# Filling a greasy groove ringed by charge: a minibinder against a recombinase family protein

The target is a recombinase family protein from uncultured *Oscillibacter* sp.; recombinases cut and rejoin DNA. Its site poses a mixed chemical problem. Phe57, Tyr91, Ile92 and Phe132 offer greasy or aromatic surface, while Arg15, Arg61, Arg89, Asp90, Lys113 and Glu114 surround it with charge. A binder must cover the first group without leaving the second unanswered.

Target sequence: MMNRQFEQITAIYIRIGSGKYDMETAISQQKTALSEYAQGHGLTNIRIYSDCGFSAFDDTRPAFVKLETDIRSGKVAVLILFDLTRLSRDYIIISEWIEKFLPRHHVGLYSIKEQITPDRPITLALPIAALFGGGR

The binder is a 78-residue minibinder whose helices 1 and 3 supply most of the contacts.

Starting binder sequence: SFREEAKEIAKEADALDDMDDIKDEIKQIEKIIKKVEKLIKKIKKEGTPDDSHLIFFLRLHLFFLKRELRELKEAAKQ

Modelled complex:
């Protein structure tokens, strides 16, 4: 397809809720941390998608909607998150993205806090204790 | 159903973004953690093998909540 001949995007998605204090500092810190993470993994063609002051359940998040559209269009090769809750607090939605949507569109996932990479999926990235209650 | 119970808990967790008092947020997260732990135990007792996928994601939710709680408690010391 013609779009696959063009440089694909390394997408960074950031979301900050509306009730958090010091939102400007939080977004700046995440932009810096995520950009440094991408550079450390040799990822290029970075595009930042950010939603400031939006709930994870808001279907109209403008940057999230654009990110989803760009993924469906085949423009995105990689998605980078600070942690999975940036995507959603509804783990059914997280599951759909990790297990179906991203793999279907050939998008590699990085999530810093969970130490997820395309080669280290969520079931291998998180400690067994964290996945099974921590105090077995 | 267990999925409906899990979704209601996720909605409670989303409401944390609307809170502007760190001490109230800590209390609410501690409450939500207990609800997730209780639901996991209920599913392990009354569920079927098909529910193992839901338990995995409830434990993921629990991991996020506990991490967020630690971060809020640290911030509240300042």
């Amino acid at each position: 397809m013609m779009n696959r001949q063009f440089e694909q995007i390394t997408a960074i998605y950031i979301r900050i809720g509306s009730g958090k204090y010091d939102m400007e500092t939080a977004i700046s810190q995440q932009k810096t941390a995520l950009s440094e993470y991408a550079q450390g993994h040799g990822l290029t063609n970075i595009r930042i998608y950010s939603d400031c002051g939006f709930s994870a359940f808001d279907d109209t998040r403008p940057a999230f909607v654009k990110l989803e559209t760009d993924i469906r269009s085949g423009k995105v090769a990689v998605l980078i998150l600070f942690d999975l809750t940036r995507l959603s607090r509804d783990y059914i939605i997280i599951s759909e993205w990790i297990e179906k949507f991203l793999p279907r569109h050939h998008v590699g996932l990085y999530s810093i806090k969970e130490q997820i990479t395309p080669d280290r999926p969520i079931t291998l990235a998180l400690p067994i204790a964290a996945l099974f209650g921590g105090g077995r | 159903s267990f999925r409906e119970e899990a979704k209601e808990i996720a909605k409670e967790a989303d409401a944390l973004d609307d809170m502007d008092d760190i001490k109230d947020e800590i209390k609410q997260i501690e409450k939500i953690i207990k609800k997730v732990e209780k639901l996991i135990k209920k599913i392990k007792k009354e569920g079927t093998p098909d529910d193992s996928h839901l338990i995995f994601f409830l434990r993921l939710h629990l991991f996020f909540l506990k991490r967020e709680l630690r971060e809020l408690k640290e911030a509240a010391k300042q």

In the starting model, binder Asp14 hydrogen-bonds to target Ser55, Asp17 and Glu68 form salt bridges with Arg89, and Phe57 and His61 lie against Tyr91. All structures and outcomes here are computed, not measured: plausible predictions that no experiment has checked.

## Round 1: Lys11Ile

This helix 1 substitution is predicted to leave binding about level, so the best design so far stays as it is. Lys11 rests against target Phe57, and Ile11 does the same. The greasy replacement keeps the contact but apparently adds little to it. Elsewhere, binder Lys7 gains a salt bridge with Asp90 while Arg67 loses one with Glu114.

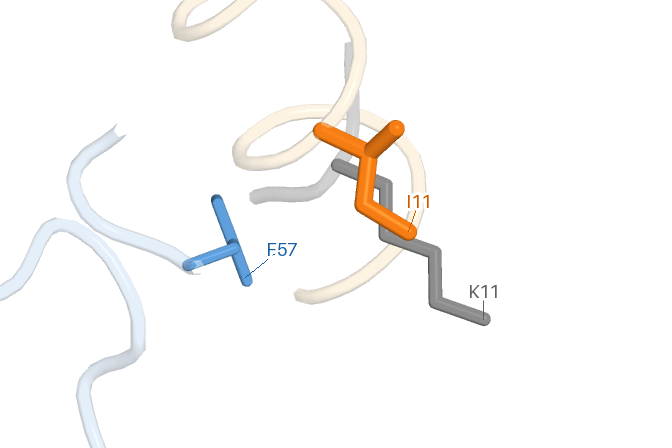
Close-up of Lys11Ile beside target Phe57, with the old side chain gray, the new one orange and the target's residues blue. In every panel, a dashed line is a polar contact in that particular model; only those that persist from model to model count as bonds in the text.

## Round 2: Asp14Met + Phe57Asn + Glu68Trp

Together these substitutions are expected to hurt affinity, and the design is not carried forward. Asp14 hydrogen-bonds to Ser55 and to the backbone of Ala56, binder Phe57 covers Tyr91 and Ser95, and Glu68 pairs with Arg89. The model gives no reliable placement for the replacements. Two acids and an aromatic ring disappear at once, which may explain the loss, but no single change can be blamed.

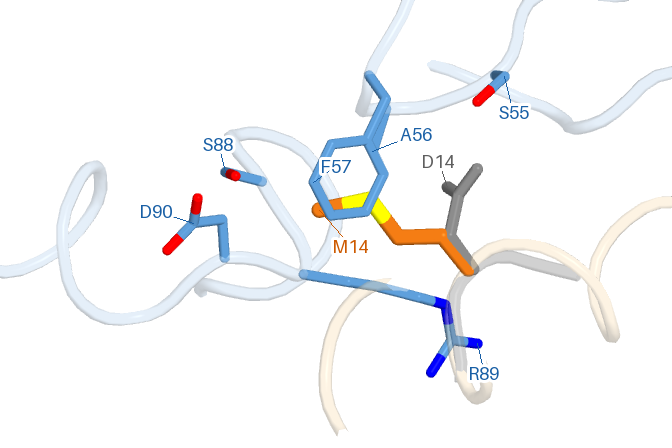
Close-up of Asp14Met, laid onto the earlier design's pose, near target Ser55, Ala56, Phe57 and Arg89.

## Round 3: Arg59Ser

On helix 3, this substitution is predicted to make little difference to binding, and the best design so far stands. Arg59 lies against Phe132 but also sits near Arg136, a like charge. Ser59 touches Leu131 instead. Losing a contact and a repulsion together may roughly cancel out.

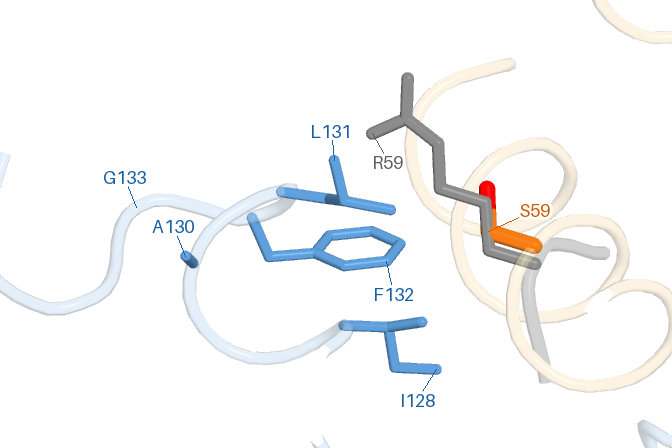
Close-up of Arg59Ser near target Ile128, Leu131 and Phe132.

## Round 4: Leu72Phe

Expected affinity hardly moves, and the best design so far is kept. Leu72, late in helix 3, only grazes target Tyr21, and Phe72 makes no lasting contact. A larger ring probably has little to gain where the target is scarcely within reach.

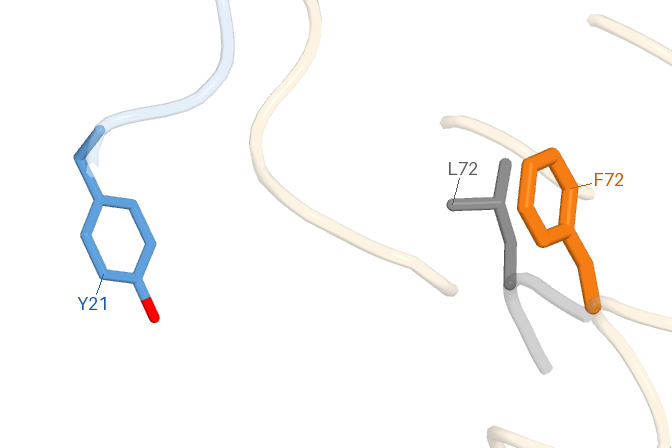
Close-up of Leu72Phe near target Tyr21.

## Round 5: Asp14Glu + His61Lys + Glu68Met

This combination is predicted to diminish binding and is set aside. Asp14 holds Ser55 and the backbone of Ala56, His61 lies against Tyr91, and Glu68 pairs with Arg89. The new side chains cannot be placed with confidence. Met68 cannot replace the lost salt bridge, a possible contributor, though the three effects remain tangled.

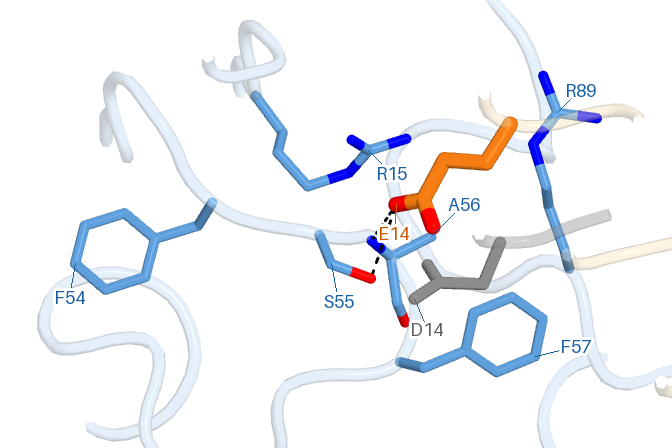
Close-up of Asp14Glu near target Arg15, Ser55, Ala56, Phe57 and Arg89.

## Round 6: Phe56Val + His61Phe + Glu71Asp

The trio is expected to reduce affinity, so the best design so far remains in place. Before the change, Phe56 covers Leu131, His61 covers Tyr91, and Glu71 forms a salt bridge with Lys113. Afterwards the model is too uncertain to show what replaces these contacts. Val56 offers less greasy surface than Phe56, which may matter, but the round does not separate the three.

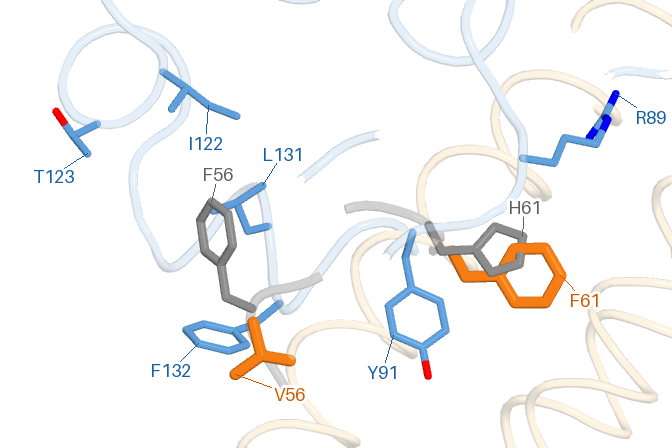
Close-up of Phe56Val and His61Phe near target Tyr91, Ile122, Leu131 and Phe132.

## Round 7: Leu60Ala

This single substitution is predicted to boost binding and becomes the best design so far. Leu60, in helix 3, makes only light contact with Ile122 and Leu126; Ala60 lightly meets Tyr91, Leu126 and Ala130. The binder also shifts: Arg3 now reaches Ile92, while Phe64 leaves Leu84. The smaller side chain may let the helix settle differently.

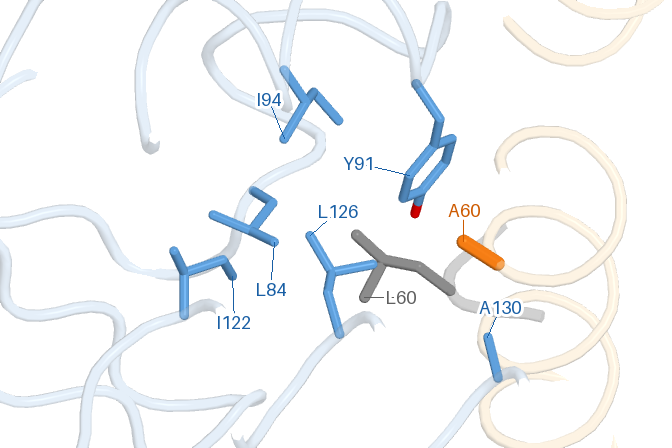
Close-up of Leu60Ala near target Tyr91, Ile122, Leu126 and Ala130.

## Round 8: Asp14Trp

Here the substitution is expected to hurt binding, and the Ala60 design stays the best. Asp14 gives up its hydrogen bonds to Ser55 and the backbone of Ala56. Trp14 instead spreads over Arg15, Ala56, Arg61, Ser88 and Arg89. The pose shifts, and Lys11 leaves Phe57 as Phe64 leaves Leu126. Those losses may outweigh the broad new contact.

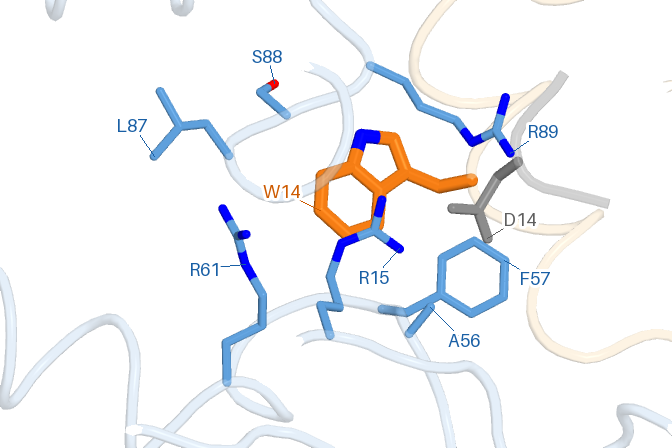
Close-up of Asp14Trp near target Arg15, Ala56, Phe57, Arg61 and Arg89.

## Round 9: Phe63Trp + Arg67Asp + Glu68Asp

A large drop in affinity is expected from this helix 3 combination, which is rejected. Phe63 has no lasting target contact beforehand, Arg67 lies lightly by Lys113 and Glu114, and Glu68 pairs with Arg89. The new side chains have no dependable placement. Arg67Asp reverses a charge near acidic Glu114, a plausible source of trouble, but the substitutions are not separated.

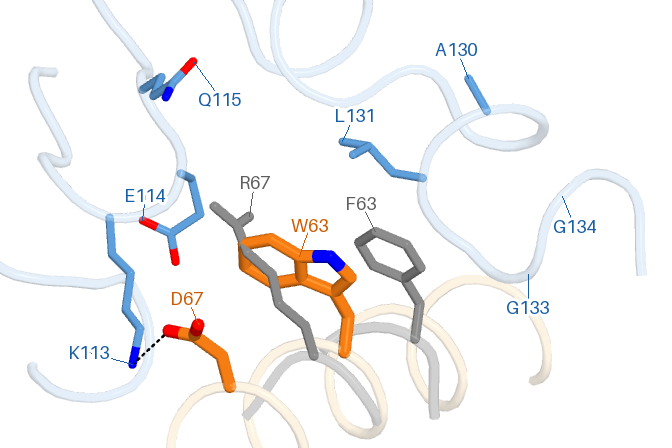
Close-up of Phe63Trp and Arg67Asp near target Lys113, Glu114, Ala130 and Leu131.

## Round 10: Ala10Leu

This change is predicted to diminish binding greatly, and the best design so far is unchanged. Small Ala10, on helix 1, sits against target Asp90. Leu10 is bulkier and greasy, a likely poor match for an acid at close quarters, although the model does not place it reliably.

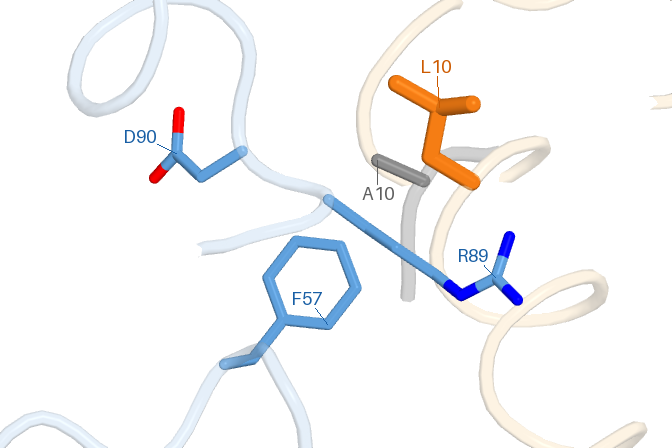
Close-up of Ala10Leu near target Phe57, Arg89 and Asp90.

## Round 11: Arg67Ala

Removing this one side chain is also expected to hurt badly, so Arg67 stays. It lies only lightly against Lys113 and Glu114, and Ala67 has no trustworthy pose. Losing a positive charge near Glu114 may contribute, but such slight contacts do not explain so large an effect.

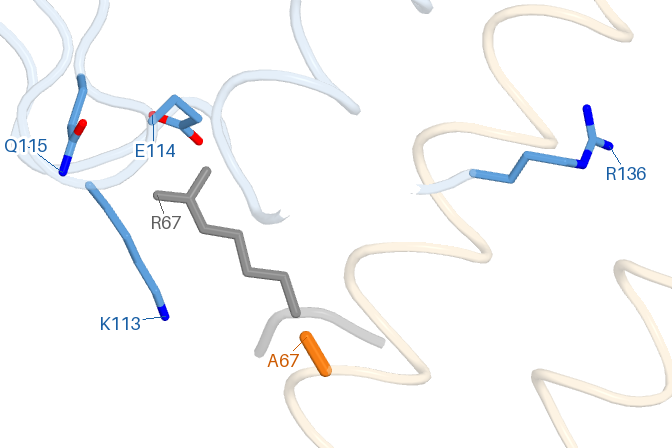
Close-up of Arg67Ala near target Lys113, Glu114 and Arg136.

## Round 12: Ala6Tyr

The substitution is expected to enhance affinity, and the Tyr6 design is carried forward. Ala6, near the start of helix 1, has no steady contact. Tyr6 hydrogen-bonds to Asp90 and to the backbone of Tyr91 and Ile92, and lies against Asp90 and Ile92. A side chain both aromatic and polar plausibly suits this mixed patch. Arg3 loses Ile92 and Phe64 loses Leu126, while Ala13 and Asp14 now touch Arg89.

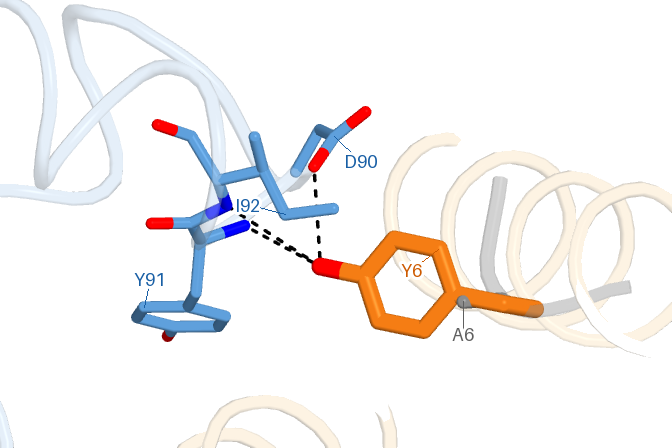
Close-up of Ala6Tyr near target Asp90, Tyr91 and Ile92.

## Round 13: Asp14Trp

Tested again, now beside Tyr6, this substitution is predicted to boost binding and gives a new best design so far. Trp14 again replaces Asp14's hydrogen bonds with broad contact, covering Arg15, Ala56, Arg61, Leu87, Ser88 and Arg89. Asp18 gains a hydrogen bond to the backbone of Ala56, and Arg3 pairs with Asp90, while Tyr6 loses its hydrogen bond to Asp90. The contrast with Round 8 suggests that Trp14 depends on its surroundings; the contacts do not settle why.

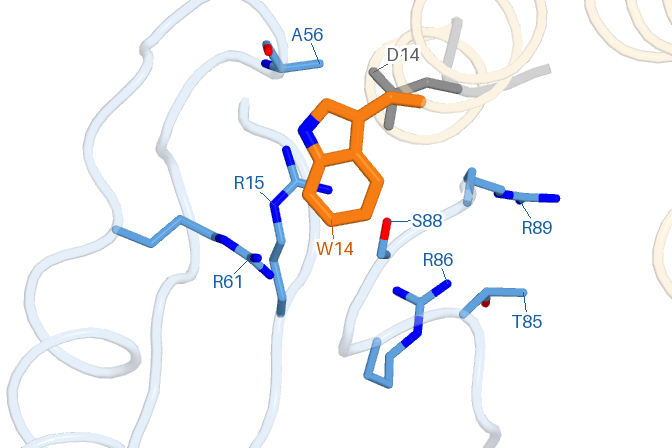
Close-up of Asp14Trp near target Arg15, Ala56, Arg61, Ser88 and Arg89.

## Round 14: Trp14Asn + Phe56Pro + Glu68Asp

This set is expected to reduce affinity, and Trp14 is retained. Asn14 touches only Phe57 and Arg89, with a hydrogen bond to Arg89's backbone. Pro56 merely grazes Phe132, where Phe56 covers Ala125, Leu126 and Pro127. Asp68 keeps the salt bridge with Arg89. The smaller Asn14 and Pro56 surfaces are both candidates for the loss.

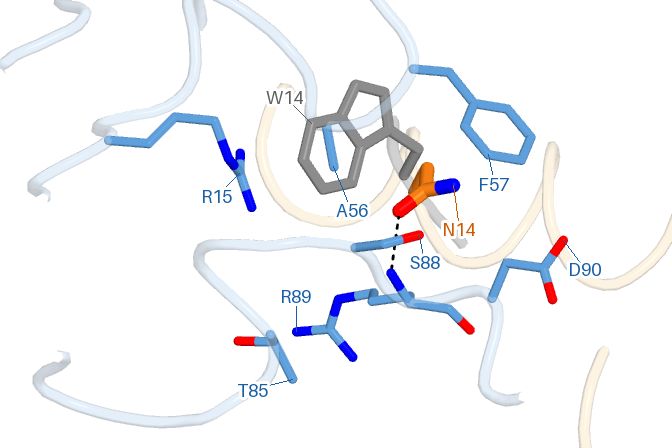
Close-up of Trp14Asn near target Arg15, Ala56, Phe57, Ser88 and Arg89.

## Round 15: Arg59Gln

Predicted binding is essentially unchanged, so the best design so far holds. Arg59 and Gln59 both make only slight contact with Ile128. With so little interaction to begin with, trading charge for a neutral polar group probably costs little.

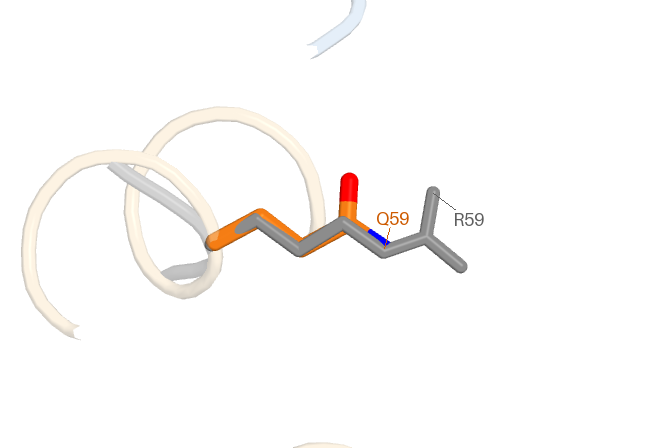
Close-up of Arg59Gln, with no target residue close enough to be drawn.

## Round 16: Ala10Ser + Arg59Gln + Glu68Asp

The combination is expected to help, and it becomes the best design so far. Ser10 stays against Asp90, Gln59 has no lasting contact, and Asp68 preserves the salt bridge with Arg89. Tyr6 regains its hydrogen bonds to Asp90 and the backbone of Ile92, while Arg3 loses Asp90. Gln59 alone changes little in Round 15, so the gain more likely involves Ser10, Asp68 or the combination.

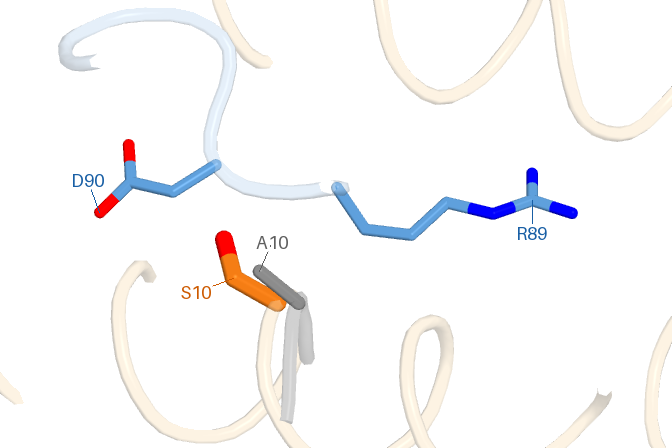
Close-up of Ala10Ser near target Arg89 and Asp90.

## Round 17: Phe56Pro

Alone, this substitution is predicted to have no clear effect on binding, and Phe56 remains. Phe56 skims Phe132; Pro56 skims Leu131. One marginal contact replaces another. This makes Pro56 a less likely culprit in Round 14, though the surrounding design differs.

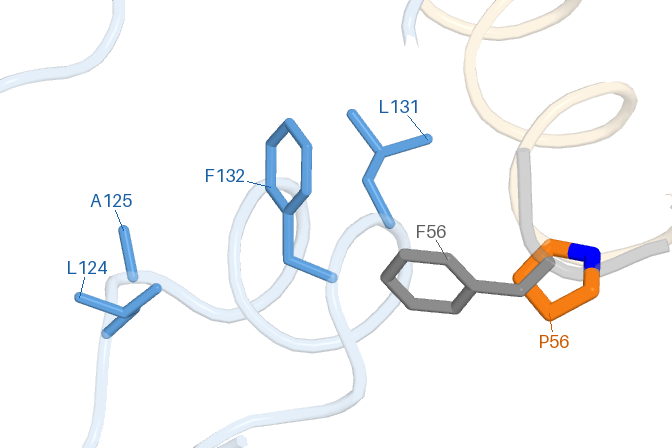
Close-up of Phe56Pro near target Ala125, Leu131 and Phe132.

## Round 18: Phe57Tyr

Affinity is expected to stay about the same, and Phe57 is kept. Both rings cover Tyr91 and Ile92, though Tyr57 gives up Ser95. Keeping an aromatic ring probably preserves most of the interaction.

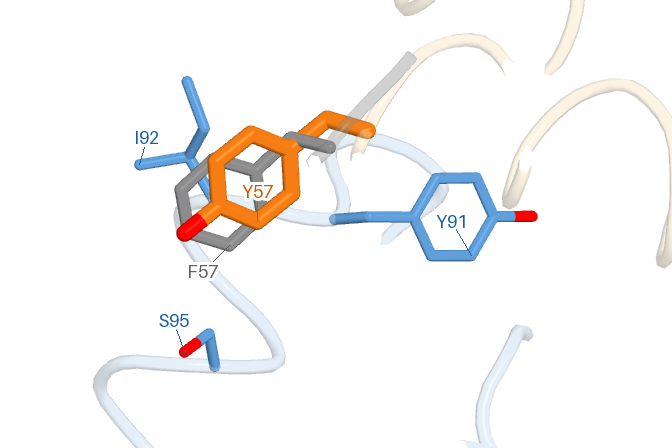
Close-up of Phe57Tyr near target Tyr91, Ile92 and Ser95.

## The final design

The best design overall is the one from Round 16, with a large predicted improvement over the start.

Final binder sequence: SFREEYKEISKEAWALDDMDDIKDEIKQIEKIIKKVEKLIKKIKKEGTPDDSHLIFFLQAHLFFLKRDLRELKEAAKQ

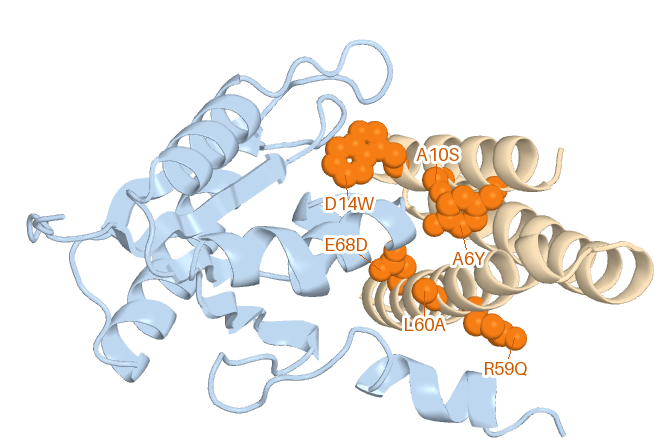
The whole final complex, with the target pale blue, the binder pale orange and the side chains that differ from the start as orange spheres.

## What this target wants from a binder

The predictions favor a helix 1 that meets Asp90 and Arg89 with different chemistry. Position 6 favors Tyr, which can both hydrogen-bond and cover greasy surface. Position 10 favors something small: Ala and Ser are accepted, whereas Leu is expected to be very costly. Position 14 favors broad, aromatic Trp, but only once Tyr6 is present. Nearby, Asp17 and Asp18 answer Arg15 with negative charge in the final model, though neither is tested by substitution.

On helix 3, position 60 favors Ala over Leu, and position 57 accepts Phe or Tyr against Tyr91. Position 67 favors Arg, even though its contacts do not fully explain why. An acid at position 68 can pair with Arg89, and either Glu or Asp keeps that bridge. Replacing it with Trp or Met appears only in weaker combinations, so its own cost is unproven, as are those of changing His61 or Glu71.

Positions 11, 59 and 72 look tolerant of the single changes tried, as does position 56 in the final design. The main things to avoid are bulk against Asp90 and the loss of Arg67.